Interviewer: The target is the UPF0102 protein MICA_514 from Micavibrio aeruginosavorus: MKKGEPDRYRRGMNAEFWAAVYLRVCGYRILERRCRTPVGEIDIVARRGKNLVFVEVKTRMDMVTALESISPTQRGRIVRAAQYYMARLRGEFDPRFDVIAIVPPFSLRHIRNAWDLSGAL

The starting design is a 77-residue minibinder: MTKEEKLQIILDASKEALEDSAEAFGKFFDKAYRQIIKNAAIVIRAVFGDEAGKYLKKFEKVMDKFAKELIEKLKKQ

Co-folded model of the target and the binder:
Amino acid sequence: MKKGEPDRYRRGMNAEFWAAVYLRVCGYRILERRCRTPVGEIDIVARRGKNLVFVEVKTRMDMVTALESISPTQRGRIVRAAQYYMARLRGEFDPRFDVIAIVPPFSLRHIRNAWDLSGAL
Amino acid sequence: MTKEEKLQIILDASKEALEDSAEAFGKFFDKAYRQIIKNAAIVIRAVFGDEAGKYLKKFEKVMDKFAKELIEKLKKQ
């Protein structure tokens, strides 16, 4: 039974769905959505060239608020999850941590390099 | 990637989302359609900047036709 996707018919309402569409239009290949690891979850894993991008999707009032909503603890969890994910990949990739903010009344902001492997902004 | 190819990606995703909604509901179709168009417009504005109005008009024309055809297909089945 597919209890993990109870609202298939509501896919078009989901911010992560449209963030993924945006990334695809920008030339990224979507590797994973809702990537779960033993140490944390990553909203979107995407790739463009040698860049391996771990994306957090937020619905917020503006770009500054979106960045502030991701605590140092949350950033650390995402970095650890990304490292777990990368350990299972073949090849060399440049990791990057991005935020996509969906800002009412329906603006989308893509914040590239929001933090690094240390978790620092 | 050309601007036409970028628009096609948004169109394809929007059509898929609308088909999903159509399979699941009756009286909520208009609401779902309008919300899907609204969400896709966010992506169009982010991607096309100053040209967003031009590409939004193209997008809406195709989606209006698709929605009508989808409704007709469902009536026959």
């Amino acid at each position: 039974m597919k209890k993990g996707e109870p609202d298939r018919y509501r896919r078009g309402m989901n911010a992560e769905f449209w963030a993924a569409v945006y990334l695809r239009v920008c030339g990224y290949r979507i590797l994973e959505r809702r990537c779960r690891t033993p140490v944390g979850e990553i909203d979107i894993v995407a790739r463009r060239g040698k860049n391996l991008v771990f994306v957090e999707v937020k619905t917020r009032m503006d770009m500054v608020t979106a960045l502030e909503s991701i605590s140092p603890t949350q950033r650390g969890r995402i970095v650890r999850a990304a490292q777990y994910y990368m350990a299972r990949l073949r090849g060399e990739f440049d990791p990057r941590f991005d935020v996509i903010a969906i800002v009412p009344p329906f603006s989308l902001r893509h914040i590239r390099n929001a933090w690094d492997l240390s978790g620092a902004l | 990637m050309t601007k036409e190819e970028k628009l096609q990606i948004i169109l394809d995703a929007s059509k898929e989302a609308l088909e999903d909604s159509a399979e699941a509901f009756g009286k909520f179709f208009d609401k779902a359609y309008r919300q899907i168009i609204k969400n896709a417009a966010i992506v169009i504005r982010a991607v096309f900047g100053d040209e967003a109005g031009k590409y939004l008009k193209k997008f809406e024309k195709v989606m209006d036709k698709f929605a009508k055809e989808l409704i007709e297909k469902l009536k026959k089945q």

How does it sit?

Designer: Every structure and binding outcome here is computed, and none is backed by experiment. The binder's first helix lays K6, I9, I10, A13 and A17 along a patch formed by target F17, V21, R24 and V25, while D20 and E23 pair with target R11 and R8. Its second helix, from Q35 to V47, covers target M13, W18, Y22 and the stretch from F106 to L108.

Interviewer: The first trial is Q35->K, where the glutamine lies against target M13. Is that affinity-enhancing, affinity-reducing or affinity-neutral?

Designer: Affinity-neutral, by prediction. Lysine also leans on M13, probably because its hydrocarbon stem does the same job. The starting design remains the parent sequence, the best so far, on which the next replacement is made.

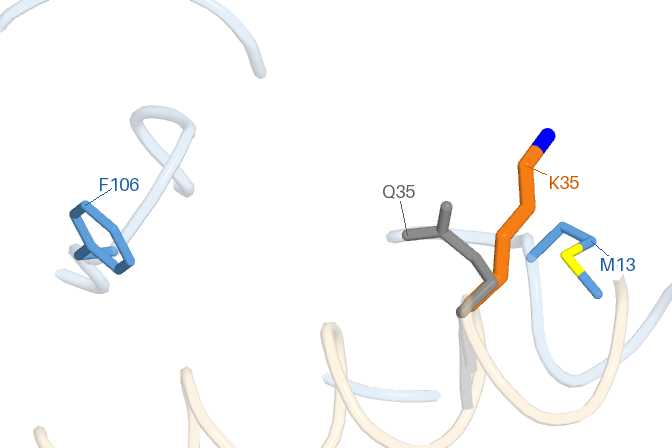
Q35->K beside target M13 and F106, with the old side chain gray, the new one orange and target residues blue. These views use one predicted model apiece and draw its polar contacts as dashes; only those that persist from model to model count as bonds in the text.

Interviewer: Binder E23, in the first helix, forms a salt bridge with target R8. Is binding better after E23->Y, or not?

Designer: Better, yes, in the prediction, and Y23 joins the parent sequence. The tyrosine only grazes R8, so the salt bridge appears dispensable, though the contacts don't explain the gain.

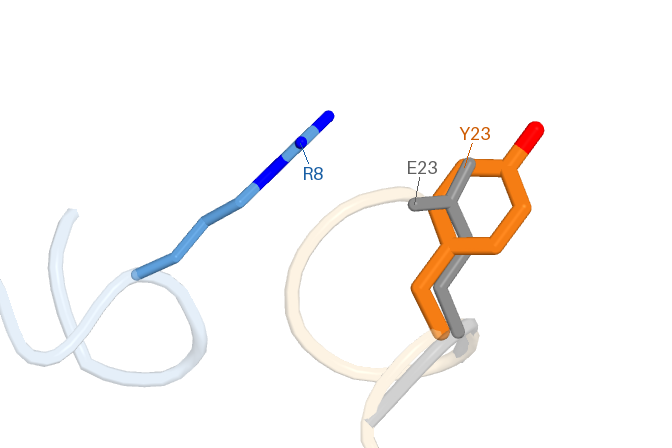
E23->Y with target R8.

Interviewer: Binder V43 rests on target W18 and Y22. After V43->G, does the binder bind more or less avidly?

Designer: Less avidly, the model suggests. Glycine makes no lasting contact, and binder R45 loses a hydrogen bond to the backbone of target P105. Removing the side chain likely leaves a gap beside the aromatic rings and loosens the helix.

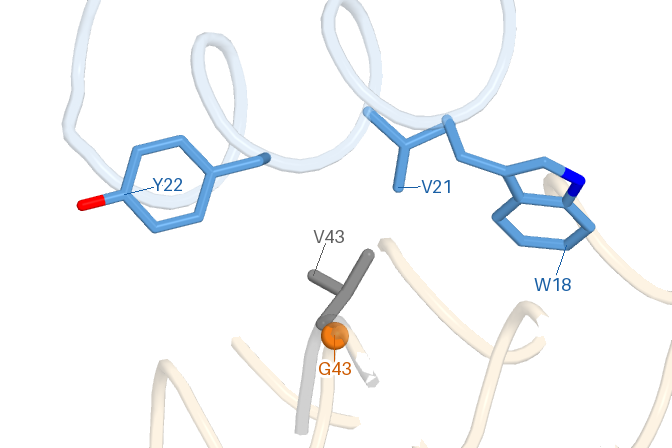
V43->G with target W18, V21 and Y22.

Interviewer: Binder A40 also meets target W18. Does A40->M reduce affinity?

Designer: Yes, predicted affinity falls sharply. Methionine reaches target F17, W18 and V21, and binder I42 now touches W18, but binder A13 loses F17 and I36 loses W18. The long side chain seems to wedge its neighbours out of place.

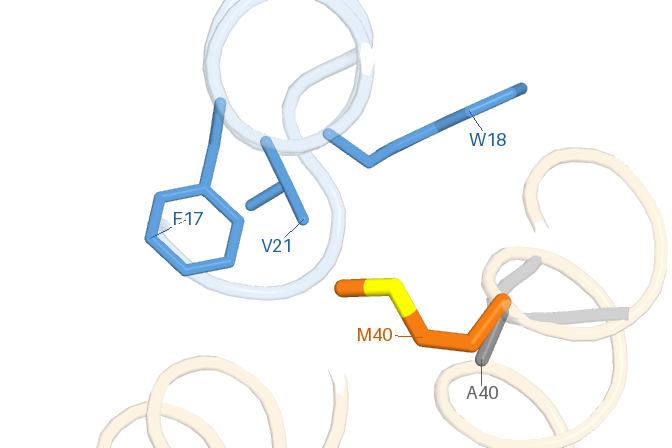
A40->M with target F17, W18 and V21.

Interviewer: Binder I42 nestles against target P105, F106, S107 and L108. How does I42->R change binding?

Designer: It severely erodes predicted binding. The model can't place the binder reliably, so there are no new contacts to trust. A long, charged side chain presumably suits this largely nonpolar site poorly.

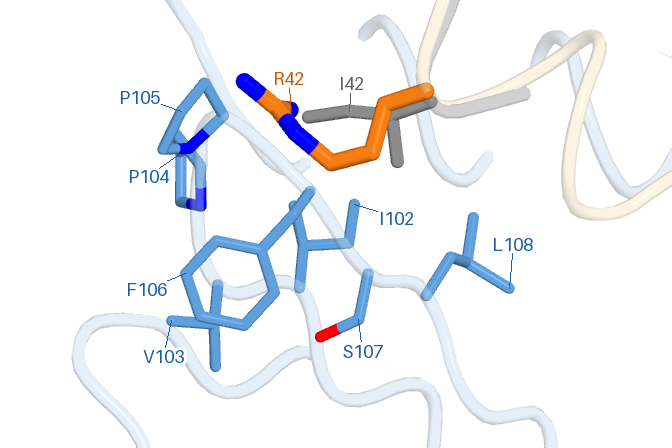
I42->R, laid onto the parent sequence's pose, with target I102 through L108.

Interviewer: One turn along, binder A46 touches target Y22 and L108. How would you categorise A46->Y?

Designer: Affinity-reducing, as modelled. Tyrosine keeps both partners and reaches target R109, and binder F25 picks up target Y9, but binder I42 loses L108. The ring may disturb the fit around I42.

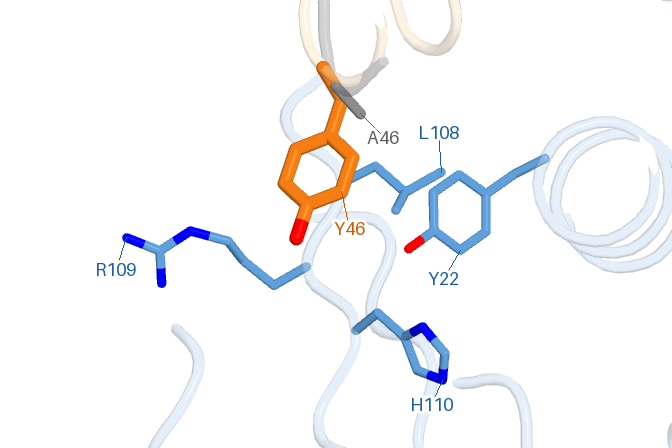
A46->Y with target Y22, L108, R109 and H110.

Interviewer: Is binding better with A46->L, which replaces that same alanine against Y22 and L108?

Designer: No, it's predicted to be far worse. Leucine touches the same residues, but binder I42 and R45 both lose their hold on target P105. The spot seems to need a small residue, although size alone doesn't explain why leucine fares worse than tyrosine.

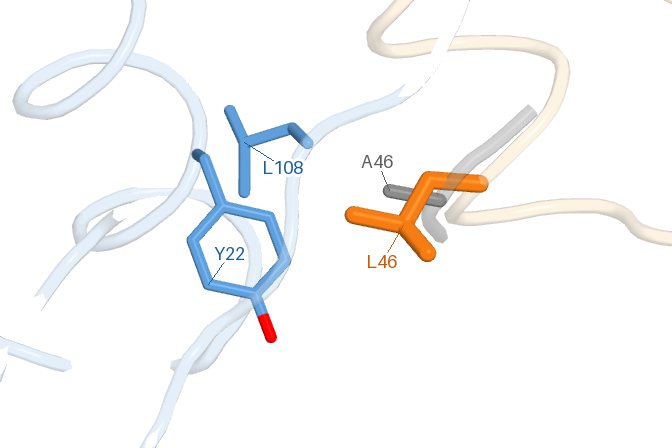
A46->L with target Y22 and L108.

Interviewer: Binder N39 hydrogen-bonds to the backbone of target G12 and lies against W18. Is binding more or less avid after N39->V?

Designer: Less avid, by prediction. Valine retains W18 but has no side-chain amide to bond with G12, which is the likely cost.

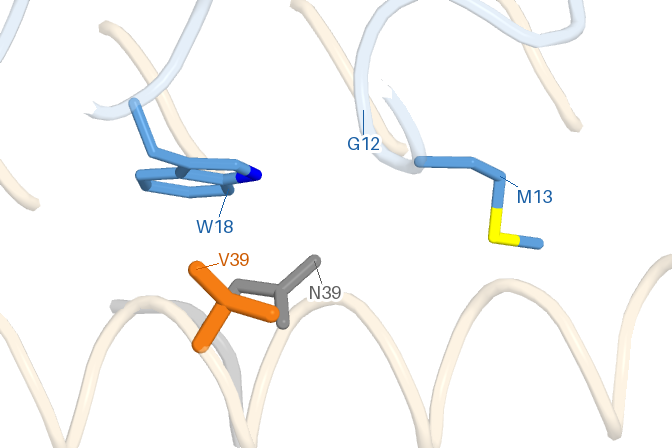
N39->V with target G12, M13 and W18.

Interviewer: Back at binder Q35, against target M13, does Q35->E reduce affinity?

Designer: No, predicted affinity stays about as it is, and the parent sequence keeps glutamine. Glutamate still touches M13. Since either charge is tolerated, the stem probably matters more than the tip.

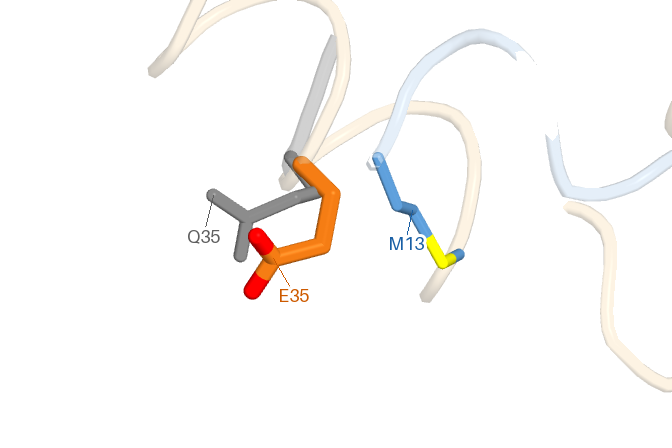
Q35->E with target M13.

Interviewer: Binder I36 sits against target W18. What does I36->A do to binding?

Designer: It erodes it in the model. Alanine only brushes target G12 and W18, and binder R45 loses its hydrogen bond to target P105. A methyl group is probably too short to cover the tryptophan from here.

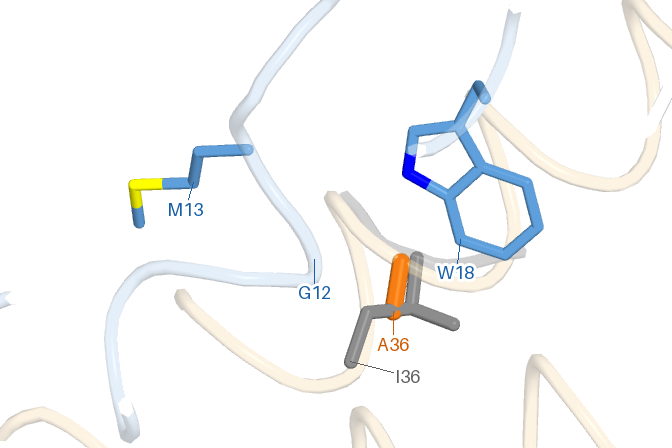
I36->A with target G12, M13 and W18.

Interviewer: Binder D30, in the second helix, has no stable contact with the target. Which category does D30->E fall into?

Designer: Affinity-reducing, according to the prediction. Glutamate makes no stable contact either, so the interface offers no explanation. An effect on the binder's own shape is possible.

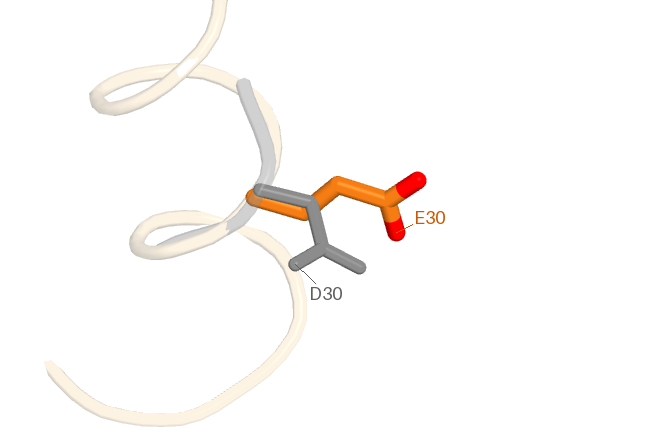
D30->E, with no target residue close enough to draw.

Interviewer: Binder S14, in the first helix, just skims target W18. Is binding better after S14->V?

Designer: No, it's computed to be worse. Valine presses on W18 and binder I36 gains target G12, while binder R45 loses its hydrogen bond to target P105. The branched side chain may crowd the tryptophan, and it also suits helices rather poorly.

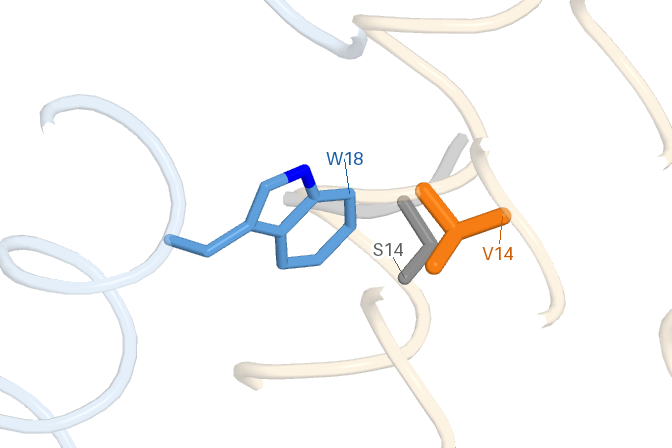
S14->V with target W18.

Interviewer: In the parent sequence, binder D20 lies against target R8 and forms salt bridges with R8 and R11. Does D20->E make binding more or less avid?

Designer: More avid, the prediction says, so E20 is carried forward. Glutamate gives up R8, keeps the R11 salt bridge, rests against target Y9 and R11, and hydrogen-bonds to the R11 backbone. Its extra methylene probably supplies the reach. Binder R45 loses its bond to target P105 here too, so that bond is apparently not essential.

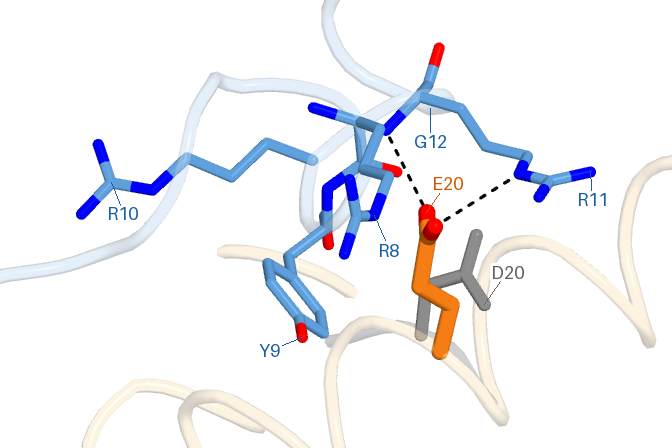
D20->E with target R8 through G12.

Interviewer: Returning to binder I42, set against target P105 through L108, does I42->E reduce affinity?

Designer: Yes, it reduces predicted affinity. Glutamate holds F106 and S107 but loses P105 and L108. With both charges faring badly, the site appears to prefer a hydrophobic side chain.

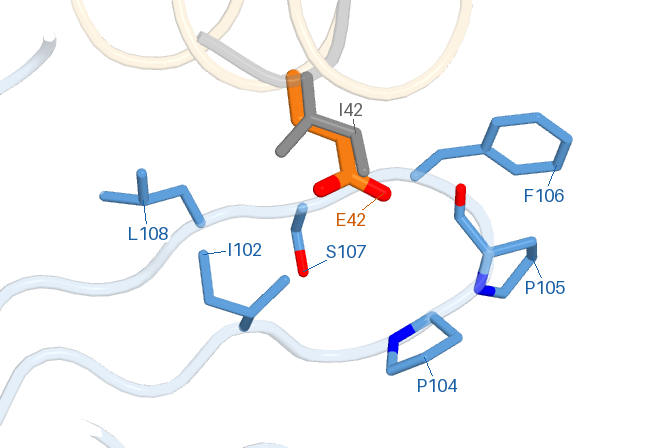
I42->E with target I102 and P104 through L108.

Interviewer: Binder A13 fits against target F17 and V21. How does A13->D affect binding?

Designer: It badly erodes modelled binding. Aspartate keeps V21 and forms a salt bridge with target R24, and binder R45 regains its bond to target P105. But the F17 contact goes, and binder E20 loses target Y9 and the R11 backbone. The new ion pair probably can't repay putting a charge against a nonpolar patch.

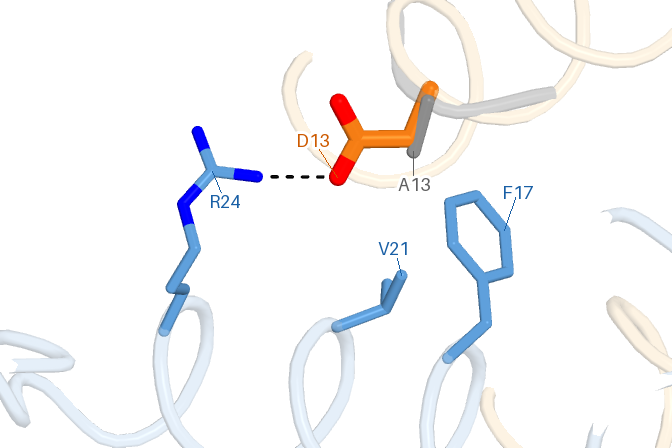
A13->D with target F17, V21 and R24.

Interviewer: How would you categorise A13->T, at the same alanine beside F17 and V21?

Designer: Affinity-reducing in the model, though less drastically. Threonine keeps V21 and loses F17, with the same changes at binder E20 and R45. Even an uncharged increase in bulk seems to shift the first helix, and aspartate's charge likely adds to the penalty.

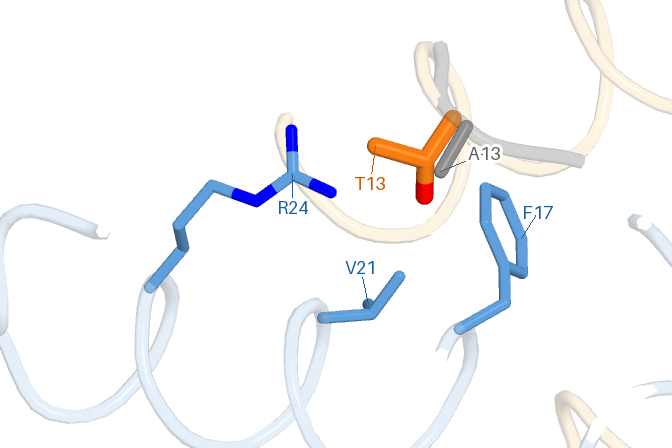
A13->T with target F17, V21 and R24.

Interviewer: Binder F28, in the loop between these helices, has no persistent target contact. Is binding better after F28->G, or not?

Designer: Better, yes, as predicted, and G28 enters the parent sequence. Glycine doesn't engage the target either, so contacts can't account for it. Its backbone freedom might let the loop turn more easily.

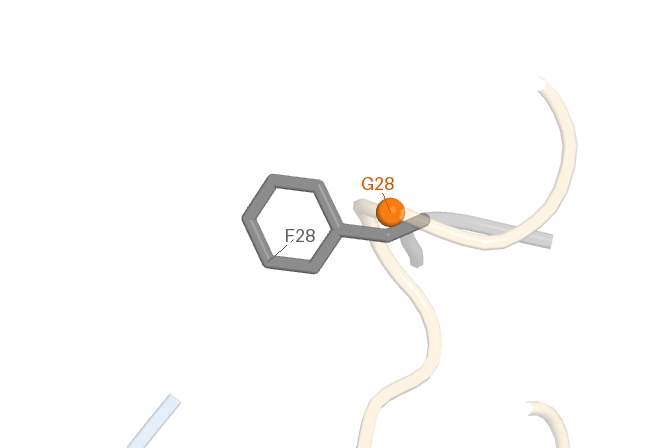
F28->G, with no target residue near enough to draw.

Interviewer: By now binder A24, in the first helix, has no regular target contact. Is binding more or less avid after A24->V?

Designer: Apparently neither; predicted binding looks unchanged, and alanine stays. Valine grazes target M1 and R10, and binder F25 gains R10, but these contacts seem too peripheral to matter.

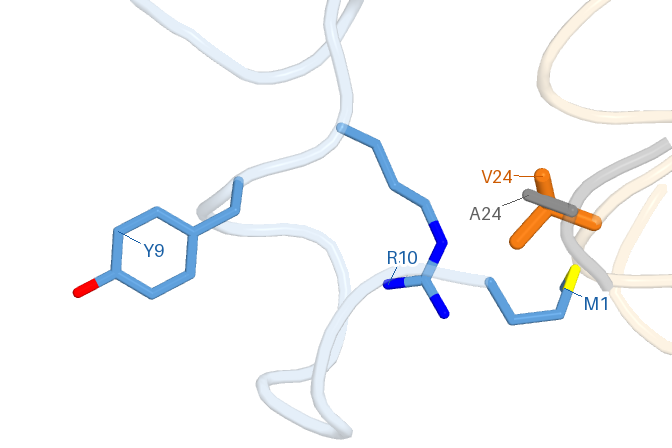
A24->V with target M1, Y9 and R10.

Interviewer: Does S14->A, replacing the binder serine that skims target W18, reduce affinity?

Designer: No, computed affinity is about the same, so serine stays. Alanine touches W18 just as lightly. Taken with the valine result, this suggests that smallness matters more than the hydroxyl.

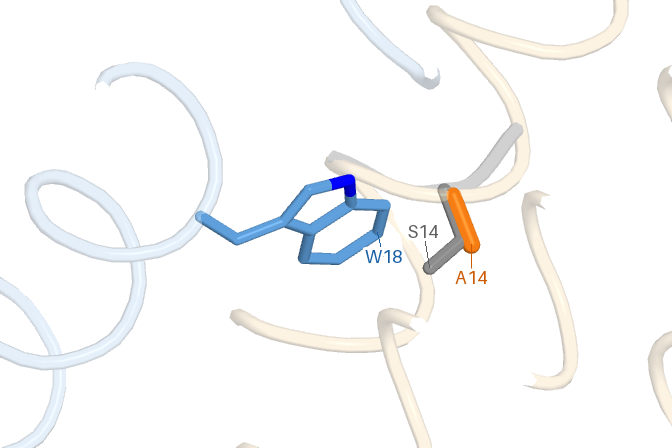
S14->A with target W18.

Interviewer: Which design comes out best overall?

Designer: The one carrying E23->Y, D20->E and F28->G. It is predicted to bind far better than the start, with a confidently modelled interface: MTKEEKLQIILDASKEALEESAYAFGKGFDKAYRQIIKNAAIVIRAVFGDEAGKYLKKFEKVMDKFAKELIEKLKKQ

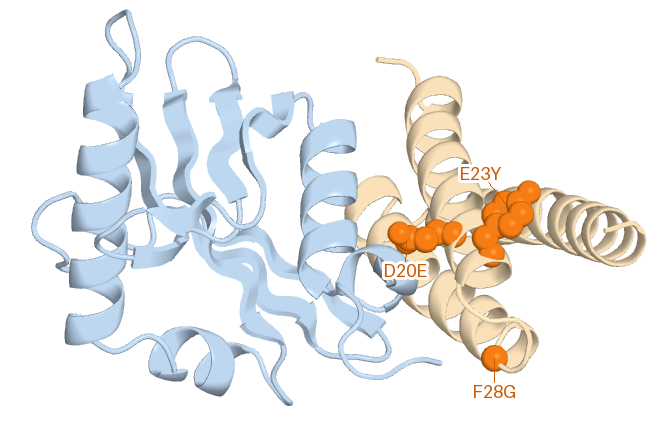
The whole final complex, with the target pale blue, the binder pale orange and side chains that differ from the start as orange spheres.

Interviewer: So what does this target want from a binder?

Designer: The predictions favor a close hydrophobic fit over target F17, W18, V21, Y22 and the stretch from P105 to L108. Binder I36, I42 and V43 supply the bulk, while alanines at 13, 40 and 46 and a small residue at 14 appear to let the helices lie close. Binder K6, I9, I10, A17 and V47 also line the interface, but no trial tests them.

Among polar contacts, they favor asparagine at binder 39 for the backbone of target G12, and glutamate at 20 for both the charge and the backbone of target R11. Binder position 35 tolerates either charge. Tyrosine at 23, glycine at 28 and aspartate at 30 are preferred for reasons the contacts leave open.

They disfavor charge at binder 13 or 42, trimming 36 or 43, and enlarging the small residues, even when the larger side chain touches more of the target.